Client: The target is a bacterial methyltransferase type 11 domain-containing protein, with this sequence: MVTEFKDYFSKQANDYRNYRPHYPESLFEYLAALVPDRQAAWDCATGNGQVALGLTPHFKKIYATDASKKQIIHAFHHDKINYSVAVAEKVGLGNQSIDLITVAQAVHWFNLEKFYQEVQRVSKPGGIIALWGYWYFEFPPEENHIDQISRNFFTTVVDQYWAEEIKLLLQNYQTIPFPFAELKTPLLTMETQWNMEEFLGYLTTWSAIQKLIAVQSQEPILEFSNRLVEAWGDRERKIIFQWPLHMRVGRIYSNSTTC

The starting minibinder is: MKTLEELKELVKTSDKEEVLDVLFEMYEDGEIKENFSEKDLKELQLEAIDYKEKEQDMESRFEISMAIILIISGGKNWIYYIFFGN

Here is the predicted structure of the unmutated complex.
Amino acid sequence: MVTEFKDYFSKQANDYRNYRPHYPESLFEYLAALVPDRQAAWDCATGNGQVALGLTPHFKKIYATDASKKQIIHAFHHDKINYSVAVAEKVGLGNQSIDLITVAQAVHWFNLEKFYQEVQRVSKPGGIIALWGYWYFEFPPEENHIDQISRNFFTTVVDQYWAEEIKLLLQNYQTIPFPFAELKTPLLTMETQWNMEEFLGYLTTWSAIQKLIAVQSQEPILEFSNRLVEAWGDRERKIIFQWPLHMRVGRIYSNSTTC
Amino acid sequence: MKTLEELKELVKTSDKEEVLDVLFEMYEDGEIKENFSEKDLKELQLEAIDYKEKEQDMESRFEISMAIILIISGGKNWIYYIFFGN
């Protein structure tokens, strides 16, 4: 039975999907420029397929995998994208068939040793693996007051509620093993413009905020919100938010003479 | 009628759509208000956001958590409830 309350939830959940940054075209241009033959890419842990879609102007075929059947069912359709349900550590791709392998915001969940074995198997000689993630956004310099209000709230109230895995992202993936010929990466950022309600909507997507609500009173949140309203001024005013991308990019050379 | 422990097991093991259907039917029937405190619902929310297995669909866990917040607030907008108390 569909309820009126469930319909209201669904409307709000749809708005939540709009509170996310998206990857810039310059990311995909950079990645494509690294590979000499742009026949096939593998987007691992593709989610809804945003990265796979961004690769379509550059490659003849994209193989997009995710362990979640639900993600695959709801992923963006495109004639160049072949979606399949698979764990990162074992995919149905042929030996030495892939020019570019991408993992966005997900590699910290993998069994890295097994994943890297699969990467080595499917990659063409001289292929590219690119891993990246993003964490905290940056306010523009002219918004220093809002920045200070927000950083004080994040550091003194919110940060204690992040899961341990998220803390690894704070190290920009620098502590994970990366057994490939590593390349220097450009500074790339995601960018969006949000008014105050959109910014607050983005903050609701933080698992730390949800955990804070579950275990503490709302008083620290209300204090933050009241200061934010005063500092923002016109609630409809849009501020530019930027997320630096933290990338590990490597070239994959042939290993042993056995396949 | 489900107990808190049965709801926690449901959240842990069942597909998102089944969990949401159960919770929303119980809310609209008045069973949530009659049988569960806000503390009980916060415990249920914590079960939803406790990422014990890496293969689980994190989006589904988030949506269950936000559905419970919607129930706790009595149907208020998430942004206004979380950040302004209304």
């Amino acid at each position: 039975m569909v309820t009126e309350f469930k319909d209201y939830f669904s409307k709000q959940a749809n708005d939540y999907r709009n509170y996310r940054p998206h990857y810039p075209e310059s990311l995909f241009e950079y990645l494509a420029a690294l590979v000499p033959d742009r026949q096939a890419a593998w987007d691992c842990a593709t989610g809804n397929g945003q990265v796979a879609l961004g690769l379509t102007p550059h490659f003849k075929k994209i193989y997009a995998t995710d362990a979640s059947k639900k993600q695959i069912i709801h992923a963006f359709h495109h004639d160049k994208i072949n979606y399949s349900v698979a764990v990162a550590e074992k995919v149905g791709l042929g030996n030495q068939s892939i020019d570019l392998i991408t993992v966005a915001q997900a590699v910290h969940w993998f069994n890295l040793e097994k994943f890297y074995q699969e990467v080595q198997r499917v990659s063409k000689p001289g292929g590219i693996i690119a891993l990246w993630g993003y964490w905290y956004f940056e306010f523009p310099p002219e918004e220093n007051h809002i920045d200070q209000i927000s950083r004080n709230f994040f550091t003194t109230v919110v940060d204690q509620y992040w899961a341990e895995e998220i803390k690894l992202l704070l190290q920009n993936y620098q502590t994970i093993p990366f057994p490939f010929a590593e390349l220097k990466t450009p500074l790339l950022t995601m960018e969006t413009q949000w008014n105050m309600e959109e910014f607050l909507g983005y903050l609701t997507t933080w698992s730390a905020i949800q955990k804070l609500i579950a275990v503490q009173s709302q008083e620290p949140i209300l204090e933050f919100s009241n200061r934010l309203v005063e500092a923002w001024g016109d609630r409809e005013r849009k501020i530019i938010f930027q997320w630096p991308l933290h990338m590990r990019v490597g070239r994959i050379y042939s290993n042993s003479t056995t396949c | 009628m489900k107990t808190l422990e049965e709801l926690k097991e449901l959240v842990k093991t069942s597909d998102k759509e089944e969990v949401l259907d159960v919770l929303f039917e119980m809310y609209e029937d008045g069973e949530i208000k009659e049988n569960f405190s806000e503390k009980d619902l916060k415990e249920l929310q914590l079960e939803a956001i406790d990422y014990k297995e890496k293969e689980q669909d994190m989006e589904s866990r988030f949506e269950i958590s936000m559905a419970i917040i919607l129930i706790i607030s009595g149907g208020k907008n998430w942004i206004y409830y979380i950040f302004f108390g209304n």

Consultant: All structures and binding effects discussed here are computational predictions, which experiments would have to confirm.

Client: The first round is F83N, in the binder's last helix. What happens?

Consultant: It is predicted to diminish binding greatly. Phe83 nestles among the target's Leu200, Leu203, Thr204, Ile221 and Phe224, with a backbone hydrogen bond to Ser225. Asparagine loses all of this and only grazes target Arg235. A small polar group seems ill suited to such a hydrophobic pocket, and the starting design remains our template.

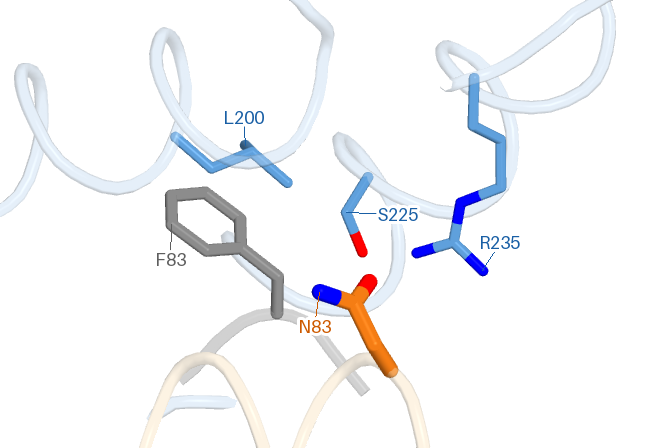
F83N near target Leu200, Ser225 and Arg235, with the old binder overlaid on the new pose, the old side chain gray, the new one orange and target residues blue. In every panel, a dashed line is a polar contact in that particular model; the text counts only contacts that most of the models share.

Client: What about F83L at the same position?

Consultant: This too is predicted to diminish binding sharply. Leucine keeps contact with target Leu200, but loses the rest of the pocket and the bond to Ser225. Hydrophobicity alone appears insufficient, so the ring's size and flat shape probably matter. Phe83 stays.

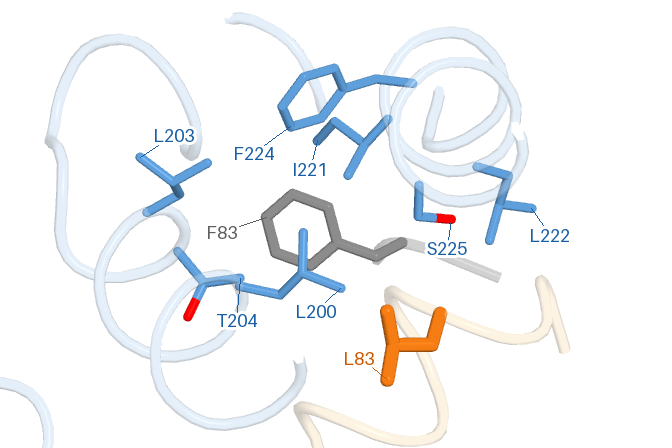
F83L among target Leu200, Leu203, Thr204, Ile221 and Phe224.

Client: How does K39D, in the fourth helix, fare?

Consultant: Predicted binding is essentially unchanged. Neither lysine nor aspartate makes a lasting contact with the target, which probably explains why reversing the charge matters so little. The template keeps lysine.

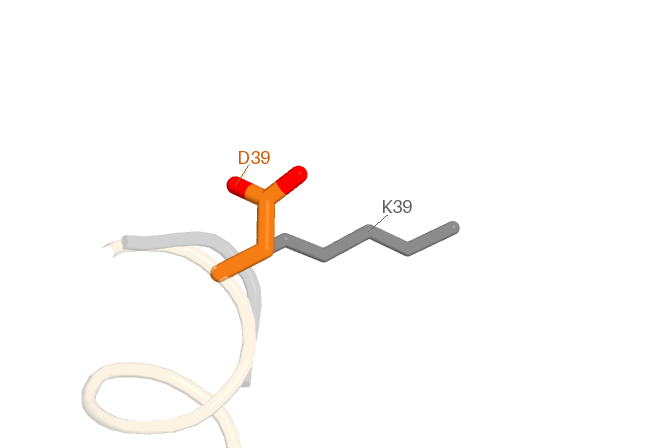
K39D, with no target residue close enough to be drawn.

Client: And Y81R, back in the last helix?

Consultant: That mutation is expected to diminish binding, so it is dropped. Both residues make a backbone hydrogen bond to target Gln218, leaving no local explanation. Nearby, though, binder Trp78 loses its hold on target Gln12 and Ala13, and binder Ile82 leaves target Thr204. Replacing the ring with a flexible, charged chain may unsettle this stretch.

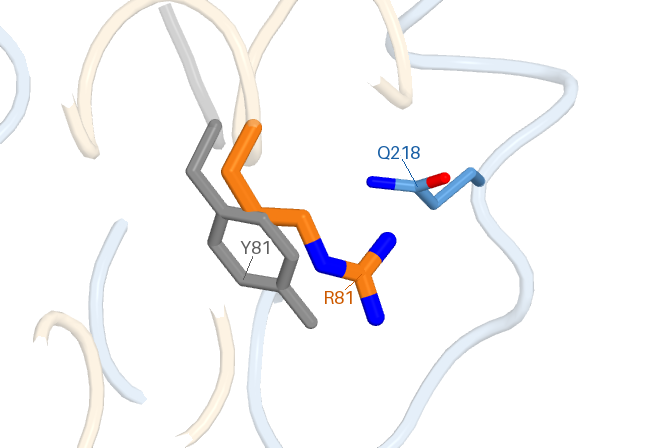
Y81R beside target Gln218.

Client: What does its neighbor Y80H do?

Consultant: It leaves predicted binding about where it was. Tyr80 forms a hydrogen bond with target Glu197, which the shorter histidine only brushes. That bond may be dispensable, although a new salt bridge between binder Asp15 and target Lys70 could offset its loss. The template is unchanged.

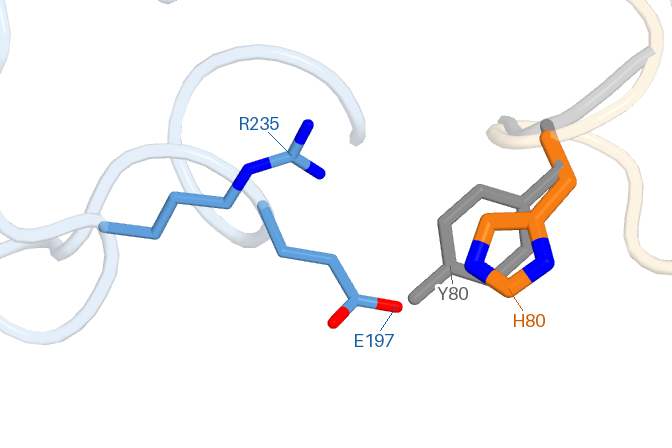
Y80H near target Glu197 and Arg235.

Client: The next round is I82W, in the same helix.

Consultant: The prediction is diminished binding. Ile82 rests against target Thr204 and Ile213 and makes a backbone hydrogen bond to Gln218. Tryptophan touches Ile213 and Gln218, but gives up Thr204 and the hydrogen bond. Its bulk may push the backbone out of place, and isoleucine is retained.

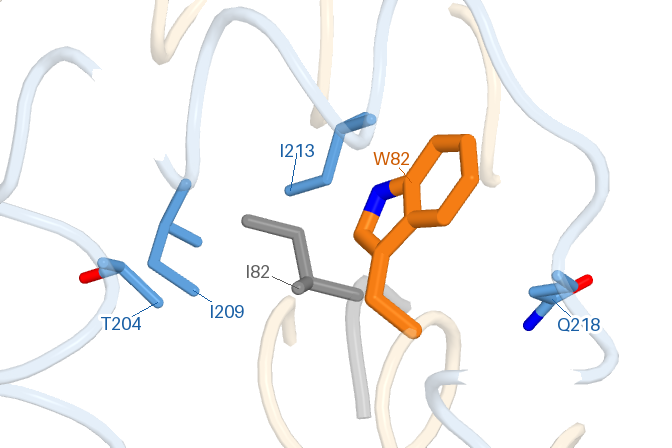
I82W among target Thr204, Ile213 and Gln218.

Client: What about F84L, near the binder's tail?

Consultant: Little change in binding is predicted. Phe84 lies against target Leu200, Ser225 and Val229, whereas leucine only skims that surface. Binder Tyr81 gains contact with target Gln218, perhaps compensating. This ring seems less critical than the one at 83, but the template keeps it.

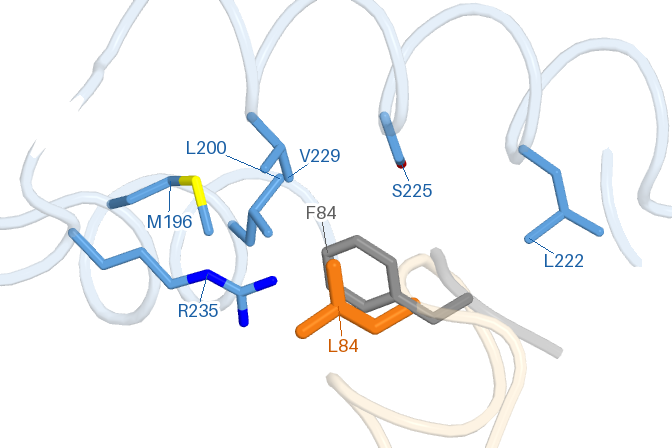
F84L near target Leu200, Ser225 and Val229.

Client: And M66H, in the fifth helix?

Consultant: The predicted effect is neutral, and it is not adopted. Methionine only grazes target Phe9, Thr204 and Gln210, while histidine leans on Tyr16 and forms a hydrogen bond with Gln210. Binder Gln45 meanwhile loses its bond to the Gln210 backbone, so the gains and losses may cancel.

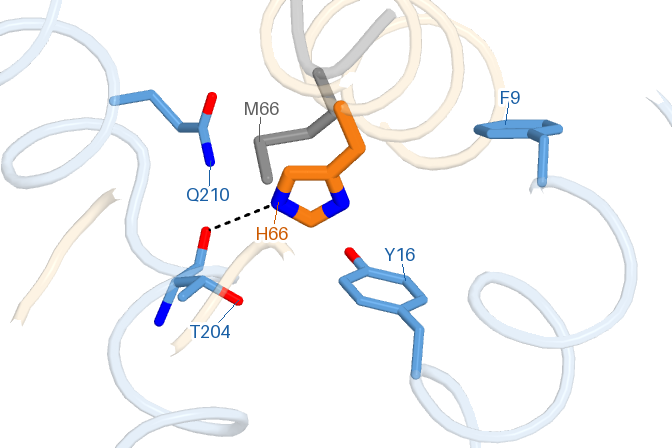
M66H among target Phe9, Tyr16, Thr204 and Gln210.

Client: Further along that helix, what does L70M do?

Consultant: It is predicted to boost binding, and becomes the new template. Both side chains sit against target Phe5, Tyr8 and Phe9, so the partners alone don't explain the gain. Methionine is flexible and its sulfur interacts well with aromatic rings, which may give a better fit. Elsewhere, binder Phe62 reaches target Thr204 and binder Asn77 bonds to target Gln12, although the salt bridge from binder Glu63 to target Arg17 disappears.

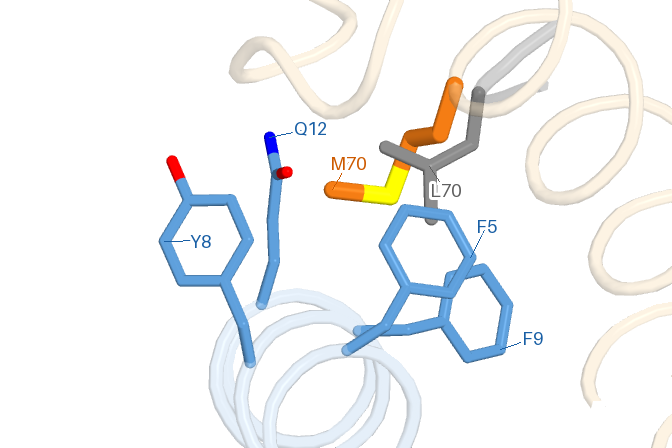
L70M against target Phe5, Tyr8 and Phe9.

Client: With Met70 in place, how does the adjacent I69R fare?

Consultant: Binding is predicted to diminish. Isoleucine lightly touches target Ile213, while arginine lies against it and forms a hydrogen bond with its backbone. The added contacts don't account for the result, though confining a long, charged chain beside a hydrophobic residue could cost more than it returns. Ile69 stays.

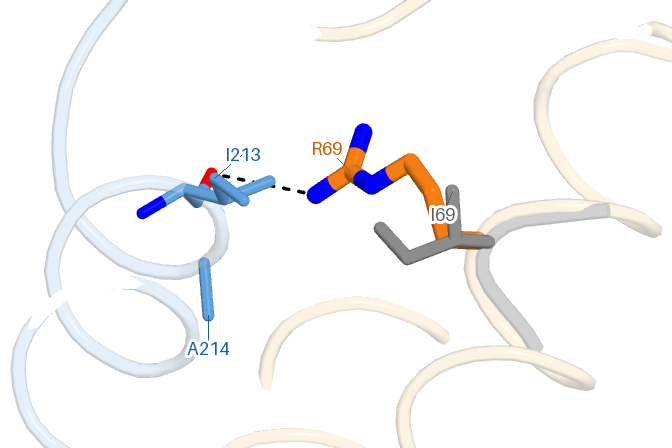
I69R beside target Ile213 and Ala214.

Client: What about R61Q, earlier in the fifth helix?

Consultant: The models predict a boost in binding, so Gln61 joins Met70 in the template. Arginine has no stable partner, whereas glutamine settles against target Ser207, and binder Leu46 gains contact with target Lys211. A shorter, neutral, polar side chain plausibly suits this spot, and removing a positive charge near target Lys70 may also help.

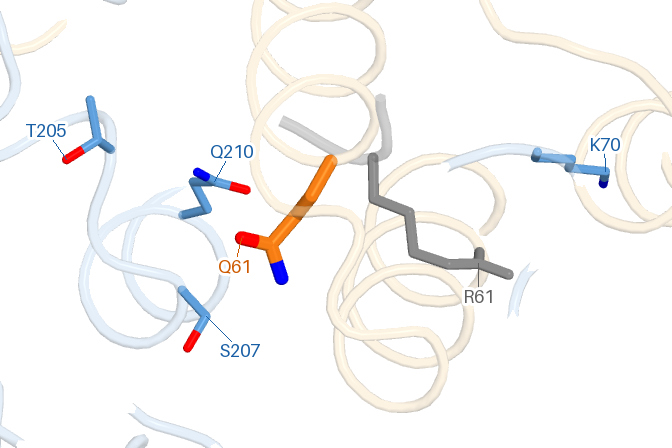
R61Q near target Lys70, Thr205, Ser207 and Gln210.

Client: And A67L, in that same helix?

Consultant: Predicted binding holds roughly steady. Alanine touches target Phe9, and leucine extends to Phe5 as well. Binder Gln61 gains a hydrogen bond to target Gln210, but binder Glu59 and Ser65 lose close contact with target Tyr16 and Gln210, respectively. There seems to be room for leucine without a net benefit, so alanine remains.

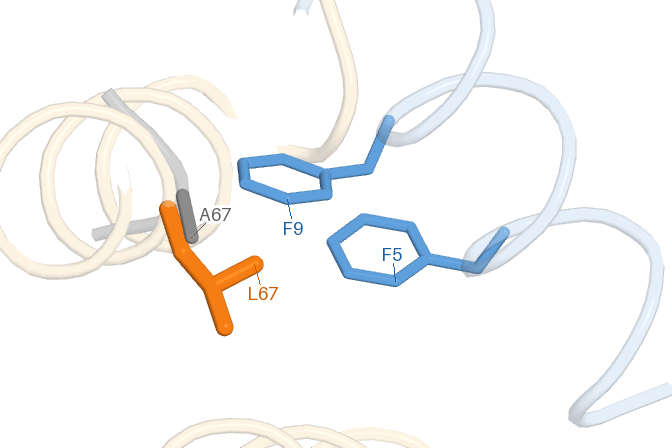
A67L beside target Phe5 and Phe9.

Client: Returning to position 83, what does F83Y do?

Consultant: It makes no appreciable difference to predicted binding. Tyrosine loses close contact with target Leu203 and Phe224, but keeps Leu200, Ile221 and the backbone bond to Ser225, and adds hydrogen bonds to Thr204 and the Leu200 backbone. Set beside asparagine and leucine, this suggests that the pocket needs an aromatic ring and tolerates a hydroxyl. The template keeps phenylalanine.

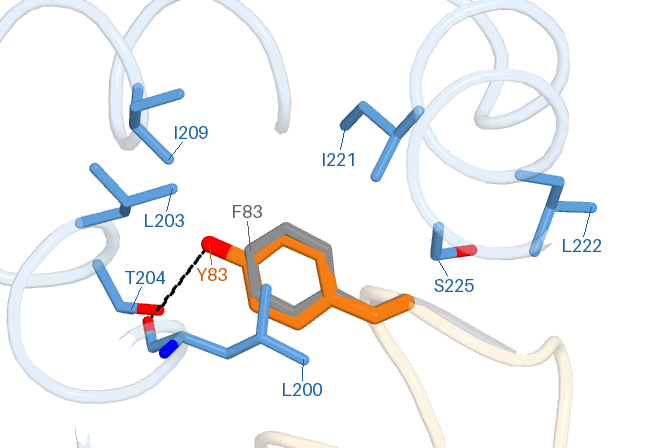
F83Y among target Leu200, Thr204, Ile221 and Ser225.

Client: How about W78T, at the start of the last helix?

Consultant: Binding is expected to stay much the same, and the mutation is not kept. In the current template, Trp78 rests only against target Gln12, and threonine makes a backbone hydrogen bond to that residue instead. The large ring apparently contributes little in this pose.

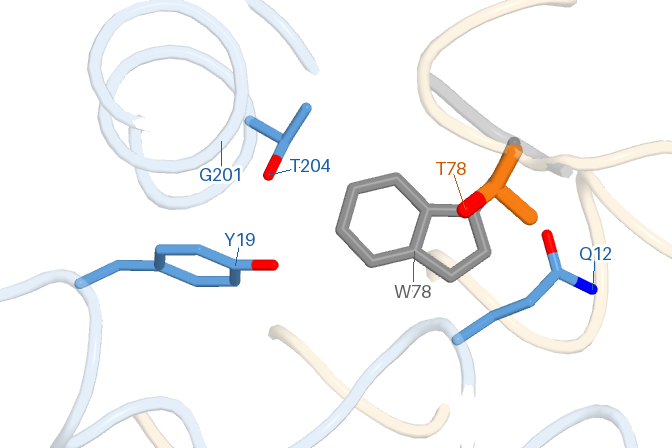
W78T near target Gln12, Tyr19, Gly201 and Thr204.

Client: Which design comes out best overall?

Consultant: The one carrying L70M and R61Q, which is predicted to bind far better than the start, with a confidently modelled interface. Its sequence is: MKTLEELKELVKTSDKEEVLDVLFEMYEDGEIKENFSEKDLKELQLEAIDYKEKEQDMESQFEISMAIIMIISGGKNWIYYIFFGN

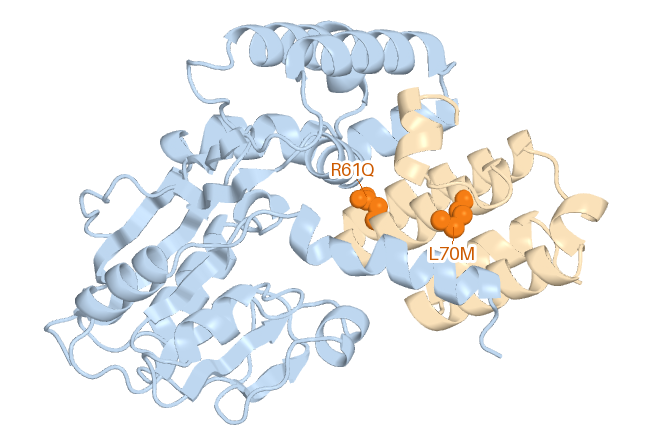
The final complex, with the target pale blue, the binder pale orange and the side chains that differ from the start as orange spheres.

Client: So what does this target want from a binder?

Consultant: The predictions favor an aromatic anchor at binder position 83, phenylalanine or tyrosine, in the pocket around target Leu200, Thr204 and Ile221. Beside it, they prefer isoleucine to tryptophan at 82 and tyrosine to arginine at 81, with that backbone bonded to target Gln218.

The target's aromatic patch of Phe5, Tyr8 and Phe9 favors methionine over leucine at binder position 70, with binder Leu20, Phe24 and Tyr27 also covering it. Near target Ser207, neutral glutamine is preferred at 61. Binder Leu46, Ile49 and Phe62 add hydrophobic contact, and binder Asp21, Asp50 and Glu53 pair with target lysines, though none of these was varied.

Binder positions 39, 66, 67, 78, 80 and 84 tolerate the substitutions tried. The predictions argue against asparagine or leucine at 83, excess bulk at 82, and arginine at 61, 69 or 81.